# Substitutions in a nanobody directed at a bacterial MoaD family protein

Target, a bacterial MoaD family protein: MTVKYFGDIRPLVGGRKAEEWRQPEPEVRSLLKALGKRHPALENRLWEGDQLSSTMIILVNGRSIDFLNGIKTSLQPDDLVDVFPVEAGG

Starting nanobody (numbered sequentially along the chain): QVQLVESGGGSVQAGGSLRLSCAASGRTLSNLIDAWFRQAPGKERENVAVIIWAFGYTYYAESVKGRFTISRDNAKNTVYLQMNSLKPEDTAVYYCAARELDPDRRSSGKRAVYWGQGTQVTVSS

Structure prediction before any mutation:
Amino acid sequence: MTVKYFGDIRPLVGGRKAEEWRQPEPEVRSLLKALGKRHPALENRLWEGDQLSSTMIILVNGRSIDFLNGIKTSLQPDDLVDVFPVEAGG
Amino acid sequence: QVQLVESGGGSVQAGGSLRLSCAASGRTLSNLIDAWFRQAPGKERENVAVIIWAFGYTYYAESVKGRFTISRDNAKNTVYLQMNSLKPEDTAVYYCAARELDPDRRSSGKRAVYWGQGTQVTVSS
Repeated sequence: MTVKYFGDIRPLVGGRKAEEWRQPEPEVRSLLKALGKRHPALENRLWEGDQLSSTMIILVNGRSIDFLNGIKTSLQPDDLVDVFPVEAGG
Repeated sequence: QVQLVESGGGSVQAGGSLRLSCAASGRTLSNLIDAWFRQAPGKERENVAVIIWAFGYTYYAESVKGRFTISRDNAKNTVYLQMNSLKPEDTAVYYCAARELDPDRRSSGKRAVYWGQGTQVTVSS
């Protein structure tokens, strides 16, 4: 699957705009946990305790997980996952 | 209680146009993500369009690309769906949805999500 990074997320992943993720990830939760391990600087941005931080926007094939099953949203090997920050003015 | 309210639905002949509007009732929402969905009888709900205005990001379902345009008027806190070149297969109930930034605007905020009641769009051949 392809992961795309936006805004101030990019410095946290080495400046990458996109990354091919070839490991099987059945749900958004498992993908995000794996991304935090791959990119340690991203980990604290993703999670507030056991919950996805409210400062994160996650899209699966253009659709926000907020309108789906949240971090339990199912993934397929050819899915596109977009990772956006909340733009907080400062 | 906050409710998203759609307007602009109705009946139109194939090839025609409609513009849907969506705004919150009760209080002004700090919308972060706006989306339009549709559901025809006996079919699954389909995400038609998404806008993340802060990033200039838009998404369209393949079935509506080039015909539908999502937009947002921040001054009116209103999201629109311009539907052109309508086809009978566009017949559905259309729902708007919004994800709000928690009013606290800090990492302790919740992922507040709102849905509209839906508006019928009927396209006759």

All structures and binding outcomes described here were predicted by computation, and none came from an assay.

## CDR1 and accompanying CDR3 positions

The affinity of the A35W/S107F mutant was estimated to be lower than that of the starting nanobody, which remained the working design. A35 in CDR1 had rested against target F67. Tryptophan kept that contact, reached target S64 and hydrogen-bonded to the backbone of target G62, but the pose shifted, and binder L32 and I52 lost hydrophobic contacts. Position 107 made no steady contact in either form, so crowding at 35 seemed the likelier cause.

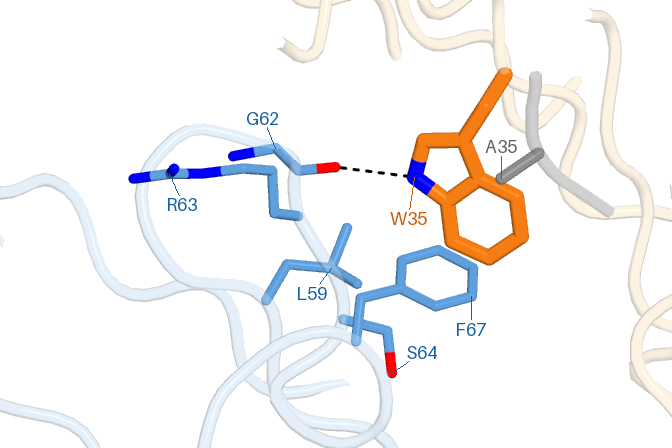
A35W near target G62, S64 and F67, with the old side chain in gray, the new one in orange and target residues in blue. Each close-up shows one of several predicted models, with close polar atoms joined by dashes; the text goes by what most predictions agree on, which may be fewer bonds.

For L32W/R111Y, the predicted outcome was a large loss of affinity. R111 in CDR3 had formed a salt bridge with target D66 and hydrogen bonds to the backbone of target S53 and M56. Tyrosine, which lacks the charge, merely lay against that aspartate. W32 also lost the contact that leucine had made with target V86.

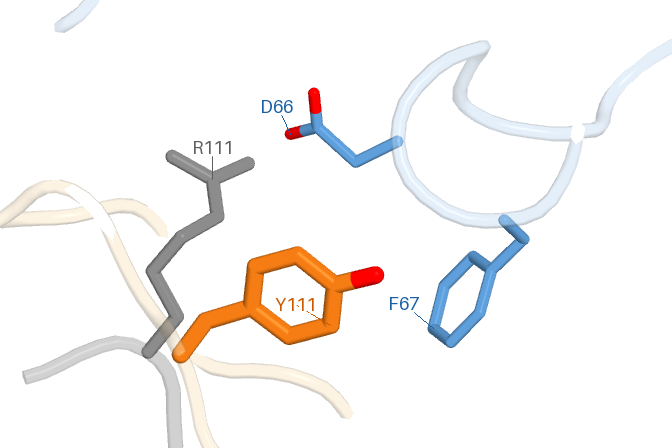
R111Y beside target D66 and F67, with the old binder superimposed on the new pose.

The predicted binding outlook for L29S/L32I was positive, and this mutant became the working design. Neither residue at 29 contacted the target steadily. I32 retained target V86 and added target I57, while binder Y59 gained a hydrogen bond to target R63. The branching of isoleucine may have suited this aliphatic patch, although its effect was not separated from that of L29S.

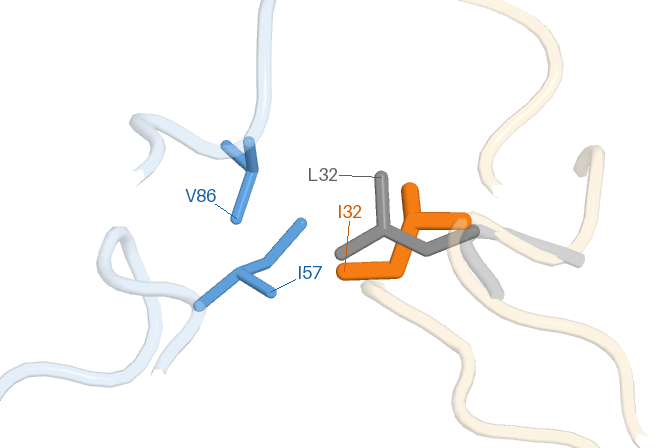
L32I with target I57 and V86.

## CDR2 and the CDR3 arginines

The I33V/Y57L/Y59D mutant was estimated to bind far more weakly than the working design. V33 kept target I57 and F67 but lost target S64, and L57 kept target F84 but lost target L59. D59 replaced the tyrosine's packing and hydrogen bond at target R63 with a salt bridge. The new charge pair apparently could not make up for smaller side chains across this surface.

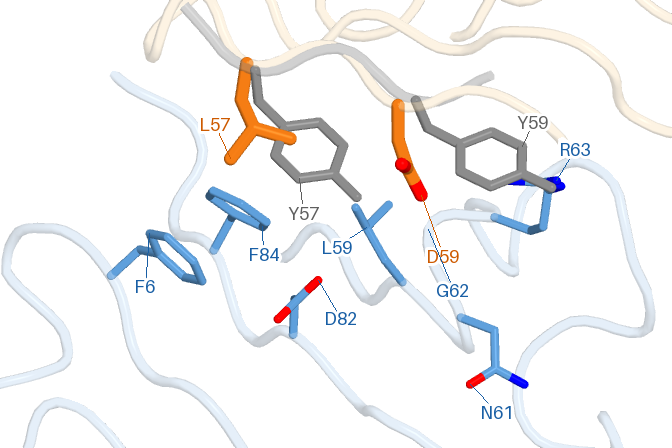
Y59D and Y57L near target L59, G62, R63 and F84.

A large loss of affinity was predicted for I32V/F55Y/R99I. Y55 preserved most of the phenylalanine's packing and added hydrogen bonds to target E87 and the backbone of target P85. However, V32 no longer reached target I57 or V86. I99 lay against target D66 and F67, without the arginine's salt bridge to that aspartate or its hydrogen bond to the backbone of target S54.

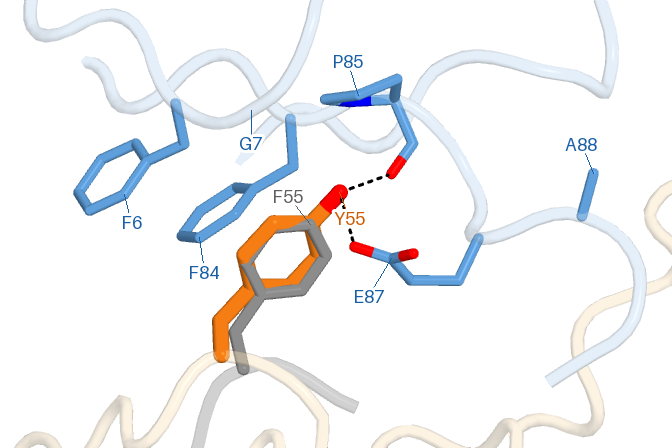
F55Y among target F6, F84, P85 and E87.

For Y57I/A97G/R99N, the computed binding outlook was negative. N99 hydrogen-bonded to target S64 and D66, but a neutral amide could not preserve the salt bridge. Removing the methyl group of A97 left only a glancing contact with target F67. Binder I57 stayed on target F84 and exchanged target L59 for F6.

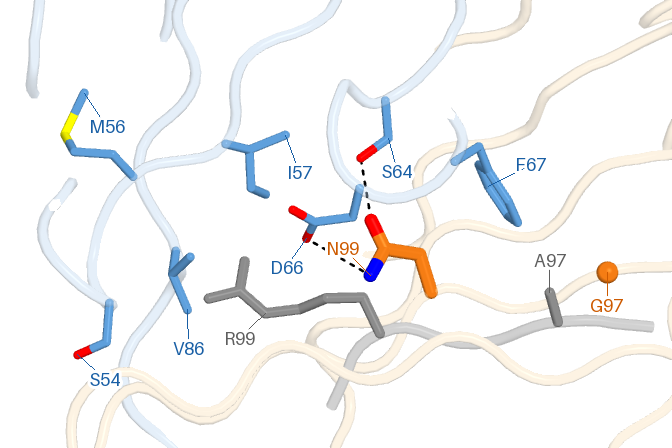
R99N and A97G near target S54, S64, D66 and F67.

The affinity of I32W/A54E/R111E was estimated to be far below that of the working design. The mutant could not be placed reliably on the target, so its contacts were unknown. Previously, I32 had touched target I57 and V86, A54 had grazed target A88, and R111 had paired with target D66. A glutamate facing that aspartate would plausibly have been repelled.

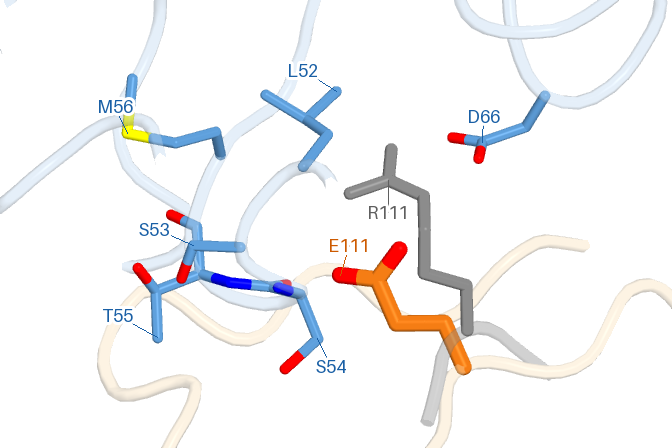
R111E near target S53, M56 and D66, with the mutant superimposed on the earlier design's pose.

The prediction for I52F/R106I/R111T was a large drop in affinity. The short T111 retained none of the arginine's contacts with target S53, S54, M56 and D66. F52 still met target I57 and F84 but lost target L59. R106 had only brushed the target, and I106 made no steady contact, so that substitution probably mattered less.

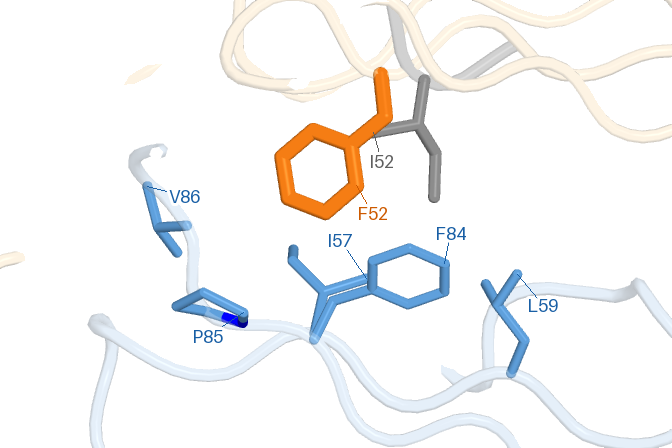
I52F with target I57, L59 and F84.

The modelled binding outlook for F55Y/R111K was negative. Y55 gained a hydrogen bond to the backbone of target P85, although its packing narrowed to target F84 and P85. K111 kept the positive charge yet had no stable contact, which suggested that this site depended on the reach and hydrogen-bonding geometry of arginine.

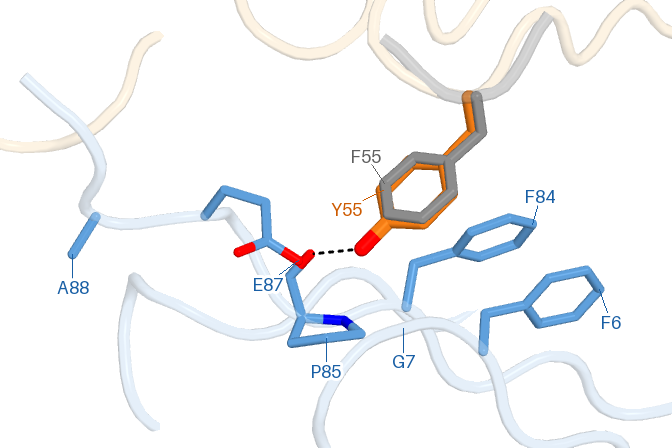
F55Y near target F6, F84, P85 and A88.

## Position 59 and the target's N61–R63 loop

The I52S/Y59N/K110N mutant was estimated to have much lower affinity than the working design. No dependable pose emerged, so new contacts could not explain the result. I52 had covered target I57, L59 and F84, and Y59 had lain along target G62 and R63, whereas K110 had scarcely met target S54. Small polar residues at 52 and 59 probably removed useful packing.

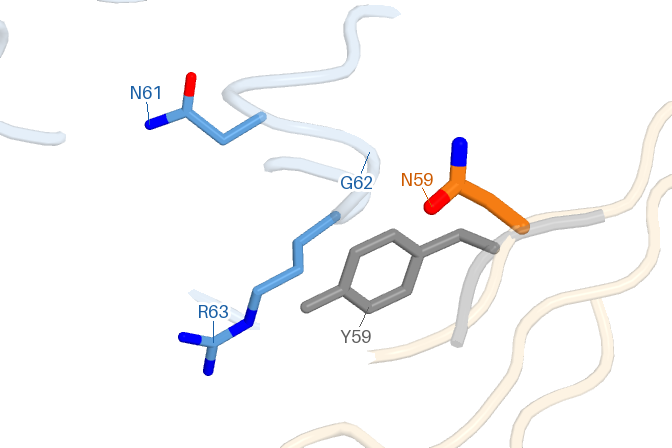
Y59N with target N61, G62 and R63.

For F55T/Y59H/V113I, a large loss of affinity was computed. H59 kept target G62 but no longer packed against or hydrogen-bonded to target R63. T55 only skimmed target P85, where the aromatic ring had also spanned target F6, F84, E87 and A88. I113 added target D66 to its contact with target F67, apparently without compensating.

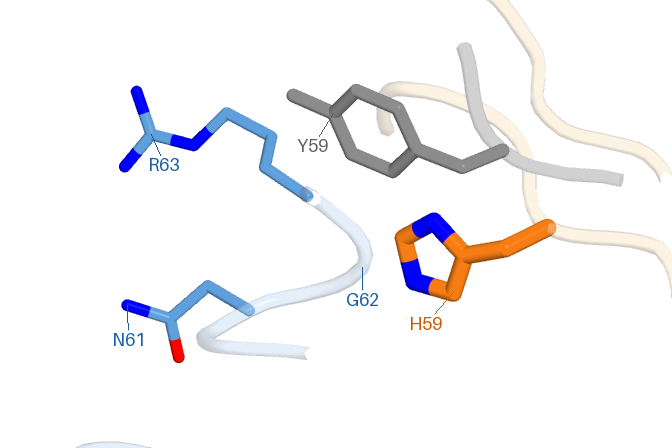
Y59H beside target N61, G62 and R63.

The predicted binding outlook for Y59N/A97L was strongly negative. N59 likewise retained target G62 and lost target R63. L97 still touched target F67, but binder I33 and I52 lost some packing, and R99 lost its hydrogen bond to the backbone of target S54. Extra bulk at 97 may have disturbed the surrounding fit.

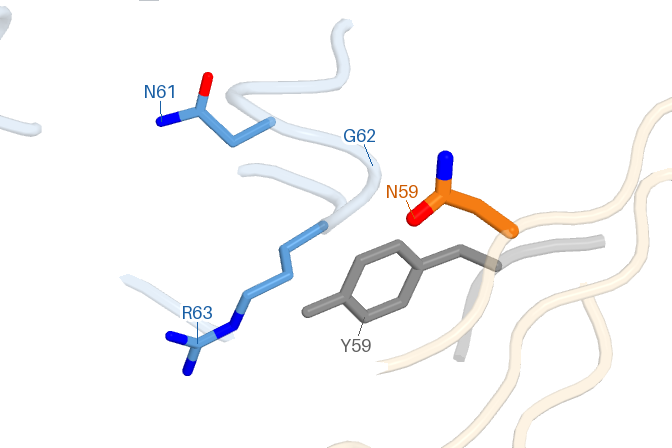
Y59N near target N61, G62 and R63.

## Positions facing target P85 and D66

The affinity of F55Y/R99I was estimated to be lower than that of the working design. Y55 kept all of the phenylalanine's packing partners and added hydrogen bonds to the backbone of target P85 and E87. I99 gave up the salt bridge to target D66 and the hydrogen bond to target S54, making it the more probable liability. The earlier mutant that also carried I32V had fared worse, suggesting a further cost from shortening residue 32.

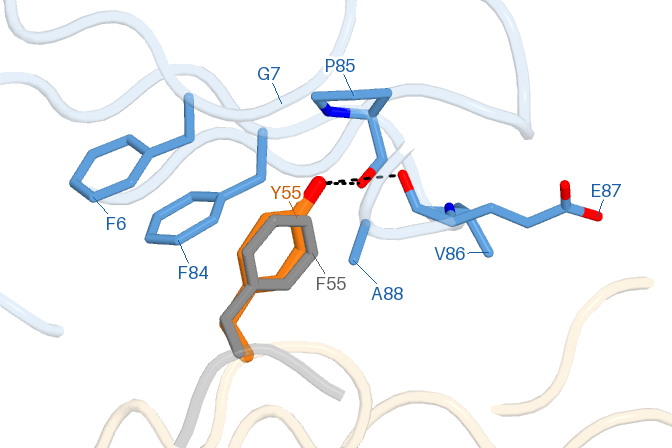
F55Y among target F6, F84, P85, E87 and A88.

The predicted outcome for F55L/R111H was a large loss of affinity. Of the broad surface covered by F55, leucine retained only target F84. H111 touched target S54 but formed neither the salt bridge to target D66 nor the arginine's hydrogen bonds to the target backbone. Both substitutions probably contributed.

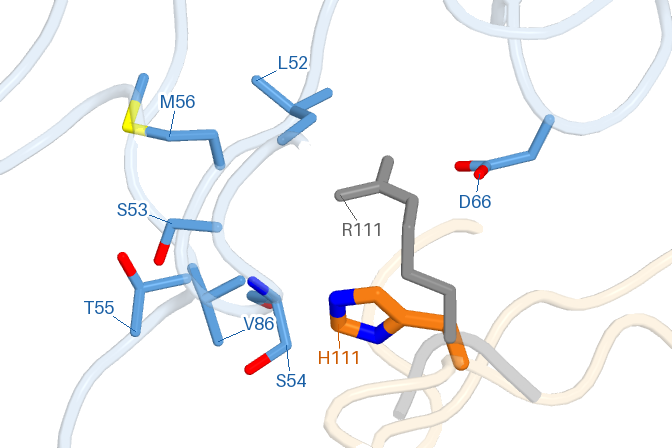
R111H near target S53, S54, M56 and D66.

For Y59G/A97V/R99S, the computed binding outlook was strongly negative. Glycine removed the contacts of Y59 with target G62 and R63. S99 hydrogen-bonded to target D66 in place of the salt bridge and no longer reached target S54. V97 remained against target F67, but binder W115 lost its contact with that ring, again consistent with limited room at 97.

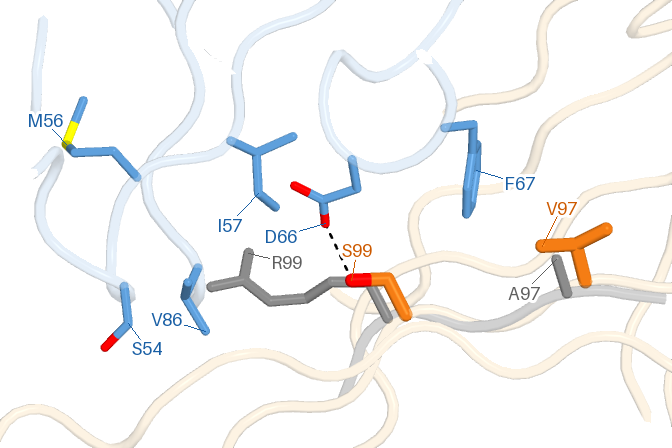
R99S and A97V with target S54, D66 and F67.

## CDR1 and CDR2 along the target's strands and tail

The I32R/I33V/Y57R mutant was estimated to bind much more weakly than the working design. R32 lost target I57 and V86, and V33 lost target S64. R57 lay against target F6 and F84 but left target L59, while binder Y59 moved from target R63 to target L59 and D82. Charged side chains appeared poorly matched to these largely nonpolar patches.

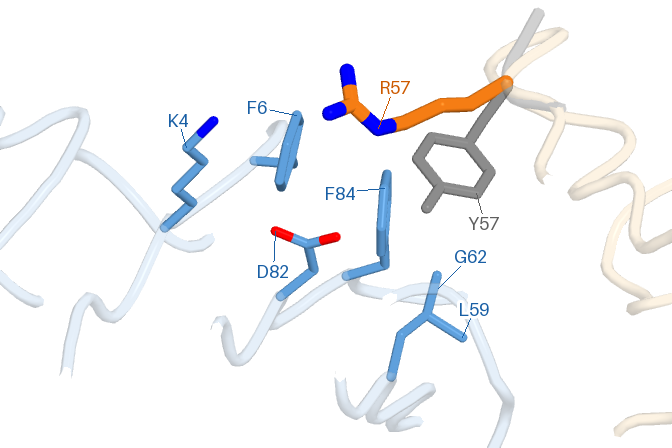
Y57R near target F6, L59, D82 and F84.

A loss of affinity was predicted for I32V/Y57F/R99I. F57 preserved the tyrosine's packing against target L59 and F84. The likelier costs lay with V32, which again fell short of target I57 and V86, and I99, which could not pair with the charge of target D66.

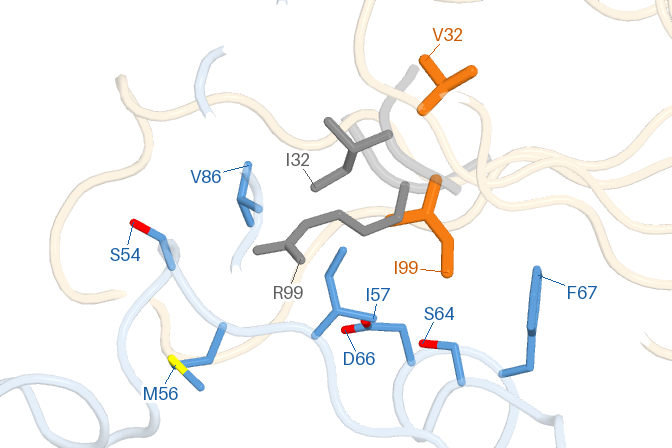
R99I and I32V with target I57, D66, F67 and V86.

The predicted binding outlook for I33L/A54Q/F55Y was positive, and this mutant became the working design. L33 kept target I57 and F67 while losing target S64. Where alanine had only grazed target A88, Q54 hydrogen-bonded to the backbone of target E87. Y55 packed against target F6, G7, F84 and P85 and hydrogen-bonded to the proline's backbone, and binder L101 gained target T55 and A88. No single substitution could be credited. Every earlier F55Y mutant had also lost R99 or R111, which may have masked a benefit.

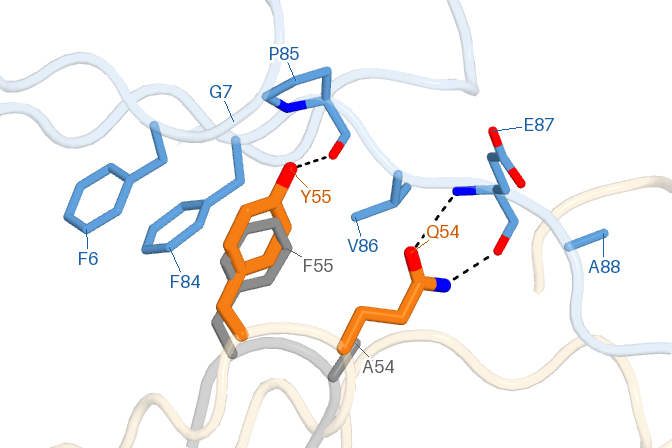
F55Y and A54Q near target F6, G7, F84, P85 and E87.

## The interface as a whole

The best design carried L29S, L32I, I33L, A54Q and F55Y. It was predicted to bind far better than the starting nanobody, and its interface was modelled with confidence. In that complex, binder S29 also formed a backbone-to-backbone hydrogen bond with target G89, and binder Y57 hydrogen-bonded to target D82.

Final sequence: QVQLVESGGGSVQAGGSLRLSCAASGRTSSNILDAWFRQAPGKERENVAVIIWQYGYTYYAESVKGRFTISRDNAKNTVYLQMNSLKPEDTAVYYCAARELDPDRRSSGKRAVYWGQGTQVTVSS

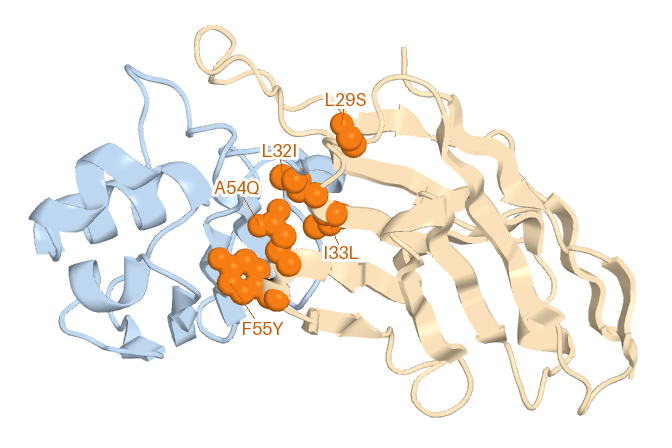
The final complex, with the target in pale blue, the binder in pale orange and side chains that differ from the start as orange spheres.

The predictions favored arginine at binder positions 99 and 111, where it paired with target D66 and hydrogen-bonded to the backbone of the target's S53–M56 segment. They favored aliphatic residues, I32, L33 and I52, over the patch formed by target I57, L59, F67, F84 and V86. Around target F67, they favored the small A35 and A97 alongside binder F37, V113 and W115. In CDR2, the preferred pattern was aromatic rings at 55, 57 and 59, covering target P85, F84, L59 and G62, with Q54 and Y55 hydrogen-bonding to the backbone near the target's C-terminus.

The predictions disfavored mutants that replaced either arginine, even with lysine at 111, enlarged residue 35 or 97, or put smaller or charged side chains in place of the CDR2 aromatics. The same held for valine, tryptophan or arginine at 32. Because every mutant combined substitutions, these preferences at individual positions remained inferences.